Engineer: The target is a DUF4272 domain-containing protein from Pseudomonadota.

Target sequence: MLNRSKEEVALRALCLLVVAAKGEGLEEDVVERVLKSYELQPHLTPKELAFVLDNSPSQHDRVQFIWRYEAASTLLWALGFVAQLGKPVRMCDVKFAVATMTERTTSQFIEDSELRPIADILDQADLIYRYHWAVRSARLQGQQIPAALNPDVTEERHYALNWLIGYLEQAWDDVSTDT

Starting minibinder: MLTFEEFKKELEEAAGNAKISEEELREKYEVYVDLAEESGGRDAERILEFFKHRVSSMEFVKKSLQ

Co-folded model of the target and the binder:
């Protein structure tokens, strides 16, 4: 059984979308309004809160949080909004992810979500672990990454799925994907 | 590795009708160069695709969240 409720997973996905949008350059007053409107402030992690409060984030931090669109899309798959994950070779459909959020209030988003069966989630977690291992192994050996895998998509999906399944019972900011 | 003018052209094409300021293009270019150089140029095309992907939906995202 997953330890995480659909409410927790849905709120986590919404937080990720907002911090990714800030990474892209969404204005601070708009970020504040969205967090307030969706009631997300209590659900931000310490690192996410620090980023939201940073009026001049570094380009490194911005890029790091932009990649959270991939983690969010993975959770949207788990919640039934995204039909398939596919191979981790392409970046997600950010327009679809954002539209899925903005077409709804927070309560409607939670209500419309339905966590996939744990067997399906565990299958994807096992699959992404193998893909990430292949990426990491190729990098350590100085070889080309196989099968056109995108290393950032792979890493973000692995991160999200490890959090979702409660791997080592880690909080979002502390998730490890050591392969 | 693209020059700034080549990079700007790629991003403006991917952005379509959305406008990107010169300042924002310069900031993105600096990150592109830094990341591409870290890989010895090996990852330059993938990093370009990341920025193109982001600018292609940027206006929609901003409008949707306003």
């Amino acid at each position: 059984m997953l330890n995480r409720s659909k409410e927790e997973v849905a709120l986590r996905a919404l937080c990720l979308l907002v911090v990714a949008a800030k990474g892209e350059g969404l204005e601070e007053d708009v970020v504040e309004r969205v967090l307030k409107s969706y009631e997300l402030q209590p659900h931000l992690t310490p690192k996410e809160l620090a980023f939201v409060l940073d009026n001049s984030p570094s380009q490194h931090d911005r890029v790091q949080f932009i990649w959270r669109y991939e983690a969010a899309s993975t959770l949207l798959w788990a919640l039934g909004f995204v039909a398939q994950l596919g191979k981790p070779v392409r970046m997600c459909d950010v327009k679809f992810a954002v539209a899925t959020m903005t077409e709804r209030t927070t309560s409607q988003f939670i209500e419309d979500s339905e966590l996939r069966p744990i067997a399906d989630i565990l299958d994807q977690a096992d699959l992404i672990y193998r893909y990430h291992w292949a990426v990491r192994s190729a990098r350590l050996q100085g070889q080309q990454i196989p099968a056109a895998l995108n290393p950032d998509v792979t890493e973000e999906r692995h991160y999200a799925l490890n959090w979702l399944i409660g791997y080592l019972e880690q909080a979002w900011d502390d998730v490890s994907t050591d392969t | 590795m693209l020059t700034f003018e080549e990079f700007k052209k790629e991003l403006e094409e991917a952005a379509g009708n959305a406008k990107i300021s010169e300042e924002e293009l310069r900031e993105k270019y600096e990150v592109y160069v830094d990341l591409a150089e870290e890989s010895g140029g090996r990852d330059a095309e993938r990093i370009l695709e990341f920025f193109k992907h982001r600018v292609s939906s940027m206006e929609f995202v901003k409008k949707s969240l306003q």

Analyst: Every structure and binding effect here is computed, not measured.

Engineer: The first trial is E24->R, in the binder's second helix. How does it fare?

Analyst: Predicted binding is weaker, so the starting design stays as the baseline. Binder E24 only grazes target E24, and arginine finds no lasting partner despite its opposite charge. Elsewhere, binder E27 loses its hydrogen bond to target Q59, and binder R42 comes near the similarly charged target R139. Either could contribute.

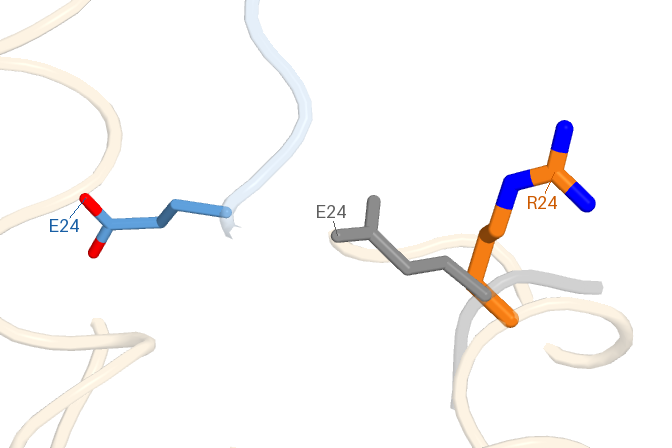
Binder E24->R beside target E24, with the old side chain in gray, the new one in orange and the target in blue. Each close-up shows one of several predicted models, with close polar atoms joined by dashes; the text goes by what most predictions agree on, which may be fewer bonds.

Engineer: What about V31->I in helix 2 together with S57->M in helix 3?

Analyst: The pair comes out far behind in the prediction and is dropped. Isoleucine keeps valine's contact with target Q59 and adds target V63, while methionine lies against target K95 as serine does. These contacts don't explain the loss, and neither swap can be blamed separately.

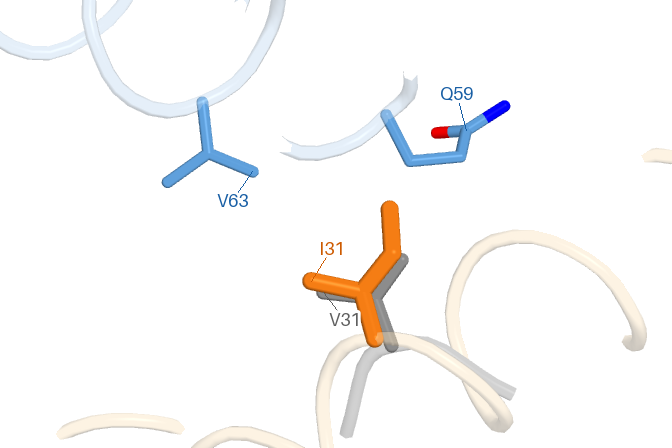
Binder V31->I with target Q59 and V63.

Engineer: And F60->M, in helix 3?

Analyst: That is a large predicted loss, so F60 stays. Both side chains rest against target K95, but binder E27 loses its hydrogen bond to target Q59. A flat ring may suit lysine's long hydrocarbon stem better than flexible methionine does.

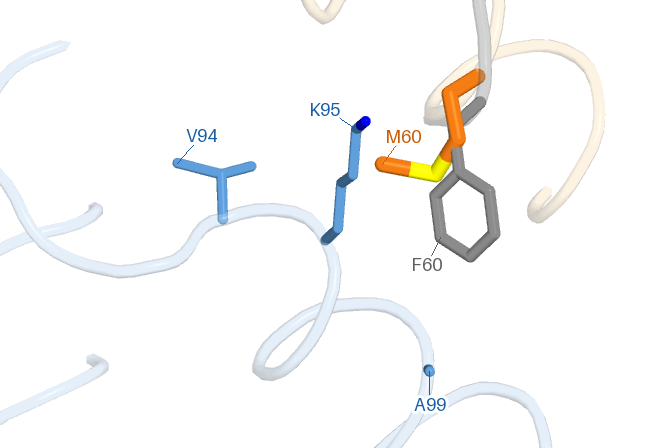
Binder F60->M with target V94, K95 and A99.

Engineer: What happens with V31->K in helix 2 plus R46->S in helix 3?

Analyst: Together they are predicted to weaken binding greatly, and neither is kept. In the baseline, binder V31 touches target Q59 and binder R46 touches target P151. The variant cannot be placed reliably on the target, so there are no new contacts to interpret.

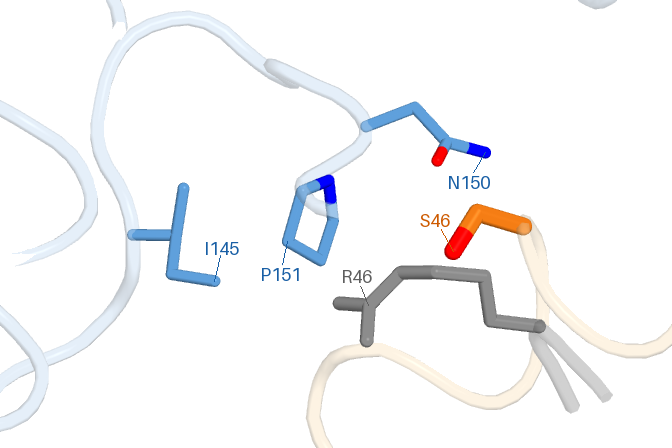
Binder R46->S with target I145, N150 and P151.

Engineer: How do F50->L and H53->R, both in helix 3, compare with the baseline?

Analyst: Predicted binding is much weaker, and the baseline holds. Binder F50 covers target V63, I66, W67 and M91, whereas leucine reaches only I66 and W67. Arginine keeps histidine's contact with target M91 and its hydrogen bond to the target C92 backbone, adding contact with target V94 and a salt bridge to target E70. Binder R42 also approaches the positive target R139. Lost hydrophobic coverage may outweigh the new salt bridge, but the trial doesn't separate the swaps.

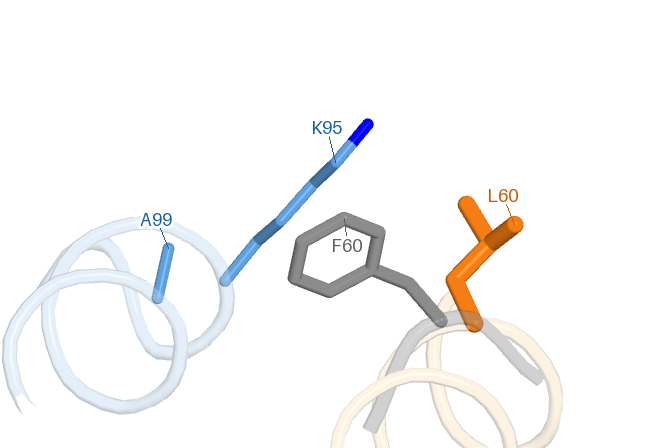
Binder F60->L with target K95 and A99.

Engineer: I need the trials in their original order, and F60->L belongs ahead of that pair. What does that helix 3 swap do to the same starting baseline?

Analyst: It is predicted to be very harmful and is discarded. Leucine fails to hold phenylalanine's contact with target K95, perhaps because it has less reach. Binder K62 settles against target L26, but binder L65 loses target V34, and binder E27 loses its hydrogen bond to target Q59. The F50->L and H53->R trial thus also begins from the starting design.

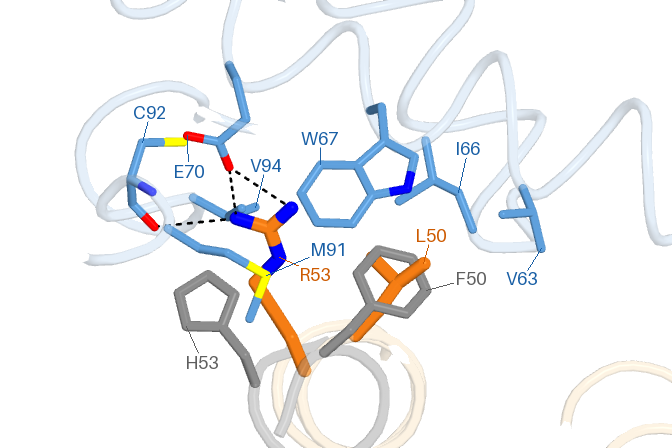
Binder F50->L and H53->R with target V63, I66, W67, E70, M91, C92 and V94.

Engineer: Next are K62->Y and S64->A, toward the end of helix 3. What is the result?

Analyst: The pair comes out ahead in the prediction and becomes the baseline. Binder K62 only brushes target G25 and L26. Tyrosine lies against both and against target E24, and hydrogen bonds to that glutamate's backbone. Position 64 has little contact with target V98 and T102 as either serine or alanine. The contacts suggest a role for tyrosine, but alanine generally favors helices, and the gain belongs to the pair.

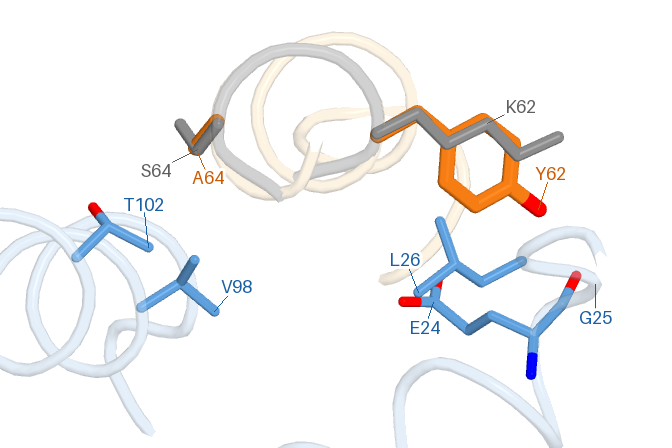
Binder K62->Y and S64->A with target E24, G25, L26, V98 and T102.

Engineer: What about F50->I with F60->H, in the same helix?

Analyst: They bring a large predicted loss, so both phenylalanines stay. No trustworthy bound arrangement emerges for the variant. The swaps alter the ring on the hydrophobic patch around target I66 and W67 and the ring beside target K95 at once, so their separate costs are unknown.

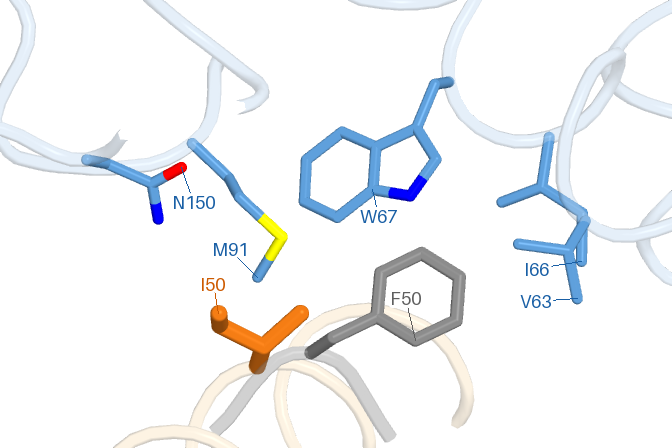
Binder F50->I with target V63, I66, W67, M91 and N150.

Engineer: How does S57->H in helix 3 do?

Analyst: It is predicted to strengthen binding and is carried forward. Serine touches only target K95. Histidine keeps that contact, reaches target V94 and E24, and hydrogen bonds to E24. Meanwhile, binder R54 gives up its salt bridge to target E24 and its contacts with target Y69 and V94, and sits near the positive target R62. A ring that can also hydrogen bond seems to suit this partly polar spot enough to offset those changes.

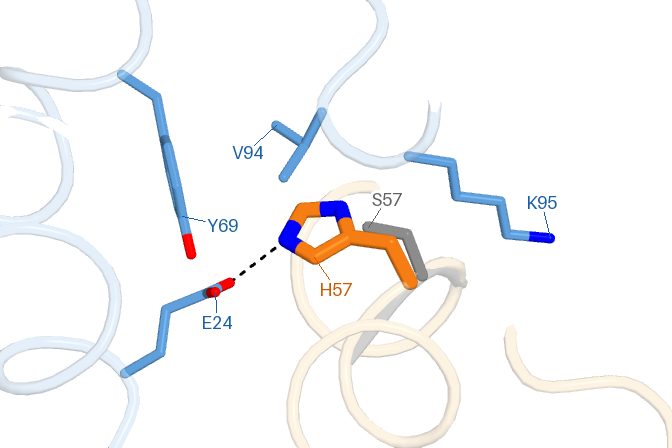
Binder S57->H with target E24, Y69, V94 and K95.

Engineer: And R46->M, earlier in helix 3?

Analyst: Predicted binding is about the same, and the baseline keeps R46. Arginine touches target N150 and P151 but lies near the like charge of target R139. Methionine retains only P151, so reduced repulsion and reduced contact may cancel.

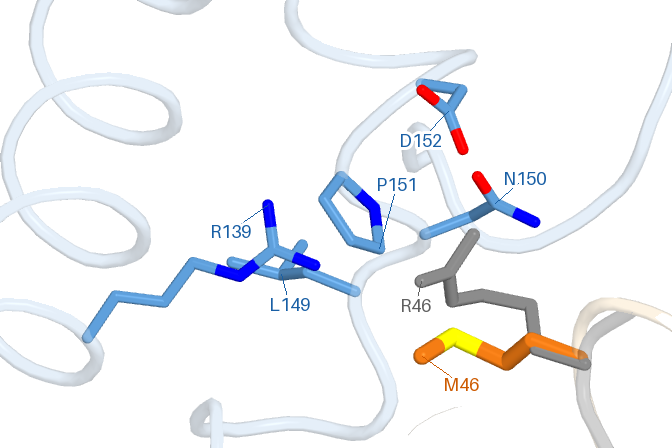
Binder R46->M with target R139, N150, P151 and their neighbors.

Engineer: What does F60->L do on the current baseline?

Analyst: It falls far behind in the prediction and is dropped again. Binder F60 now touches target K95 and A99, while the leucine variant has no dependable placement. A second loss suggests that hydrophobic character alone is not enough here.

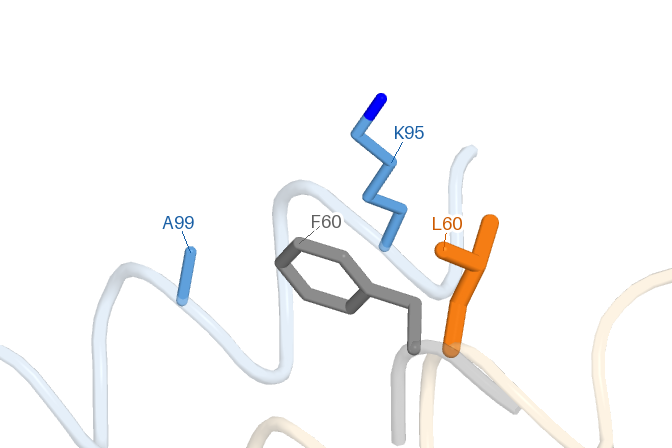
Binder F60->L with target K95 and A99.

Engineer: What about L65->A, at the end of helix 3?

Analyst: Predicted binding is much weaker, so L65 stays. Leucine spans target L26, V34 and T102, while alanine reaches only L26. Binder V61 also loses target V98, and binder F60 shifts from target A99 to V98. Leucine's bulk probably helps seat this end of the helix on a largely nonpolar surface.

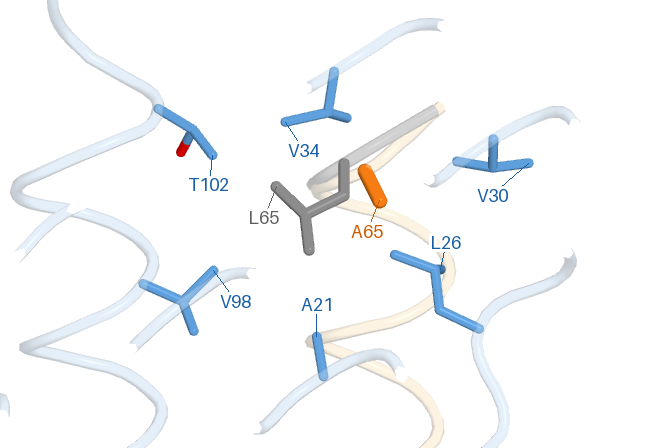
Binder L65->A with target L26, V34, V98, T102 and their neighbors.

Engineer: How does F60->Y compare?

Analyst: It is predicted to be harmless but no improvement, so F60 remains. Tyrosine keeps target K95 and touches target V98 in place of A99, while binder L65 loses target T102. Set beside methionine and leucine, this suggests a preference for a six-membered aromatic ring.

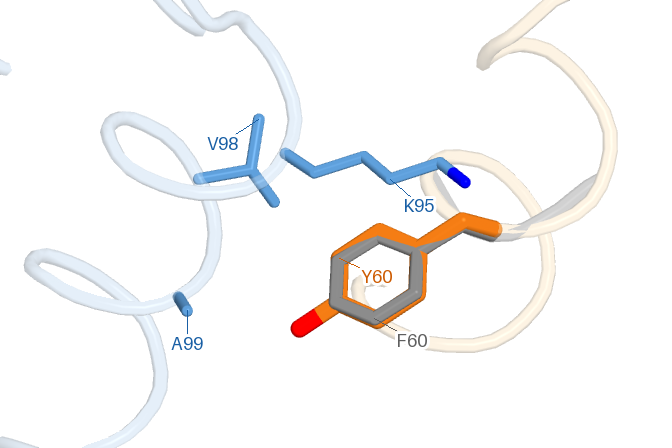
Binder F60->Y with target K95, V98 and A99.

Engineer: And H53->W, in the middle of helix 3?

Analyst: That is a predicted gain, and it joins the baseline. Tryptophan preserves histidine's contact with target M91 and the hydrogen bond to the target C92 backbone, and adds target Y69 and V94, although binder L65 loses target T102. The larger ring plausibly buries more hydrophobic surface while still offering a hydrogen bond donor.

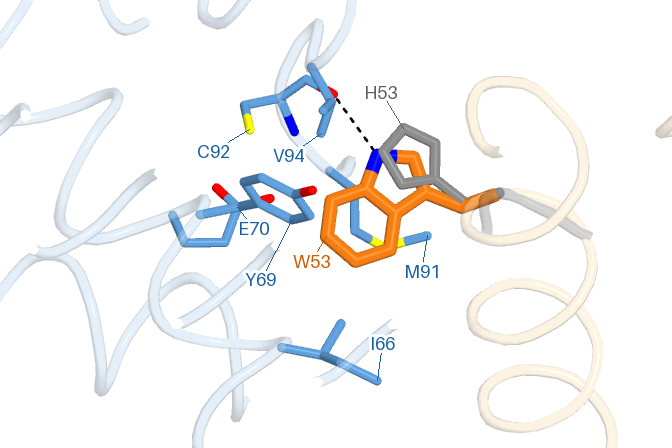
Binder H53->W with target Y69, M91, C92, V94 and their neighbors.

Engineer: What does D43->E do, near the start of helix 3?

Analyst: Predicted binding is essentially unchanged, and D43 stays. Either acid forms a salt bridge with target R139, so charge seems to matter more than length. Binder R46 gains a salt bridge to target D152 without an evident net benefit.

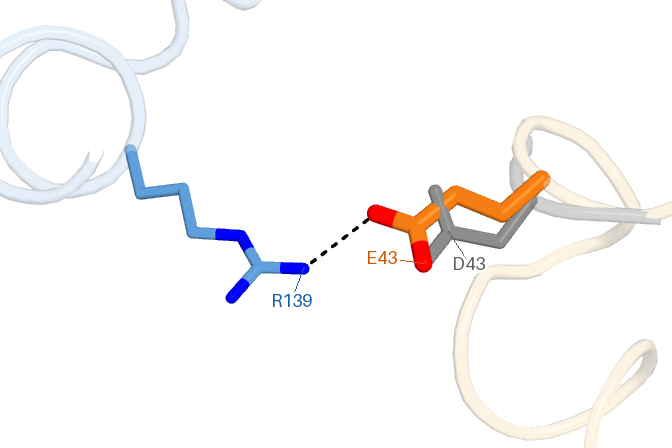
Binder D43->E with target R139.

Engineer: Which design is best overall?

Analyst: The one carrying H53->W, S57->H, K62->Y and S64->A, which comes out far ahead of the start in the prediction, with a confidently modelled interface.

Final sequence: MLTFEEFKKELEEAAGNAKISEEELREKYEVYVDLAEESGGRDAERILEFFKWRVSHMEFVYKALQ

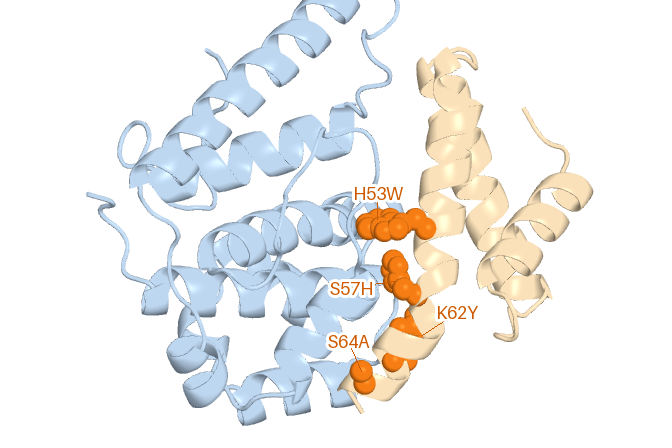
The final complex, with the target in pale blue, the binder in pale orange and side chains that differ from the start as orange spheres.

Engineer: What does this target want from a binder?

Analyst: The predictions favor a helix 3 face rich in rings and hydrophobic bulk. Binder F50 covers target V63, I66 and W67, phenylalanine or tyrosine at 60 meets target K95, and L65 reaches target L26 and V34. They also favor rings that hydrogen bond: W53 to the target C92 backbone, H57 to target E24, and Y62, introduced only alongside A64, to the target E24 backbone. At the edge, either acid at binder position 43 pairs with target R139.

The predictions argue against leucine or methionine at binder position 60, alanine at 65 and arginine at 24. Replacing F50 also looks risky, though that evidence comes only from paired swaps. An extra salt bridge is no guarantee of a predicted gain, and each gain here includes a ring that keeps its position's existing contacts and adds more.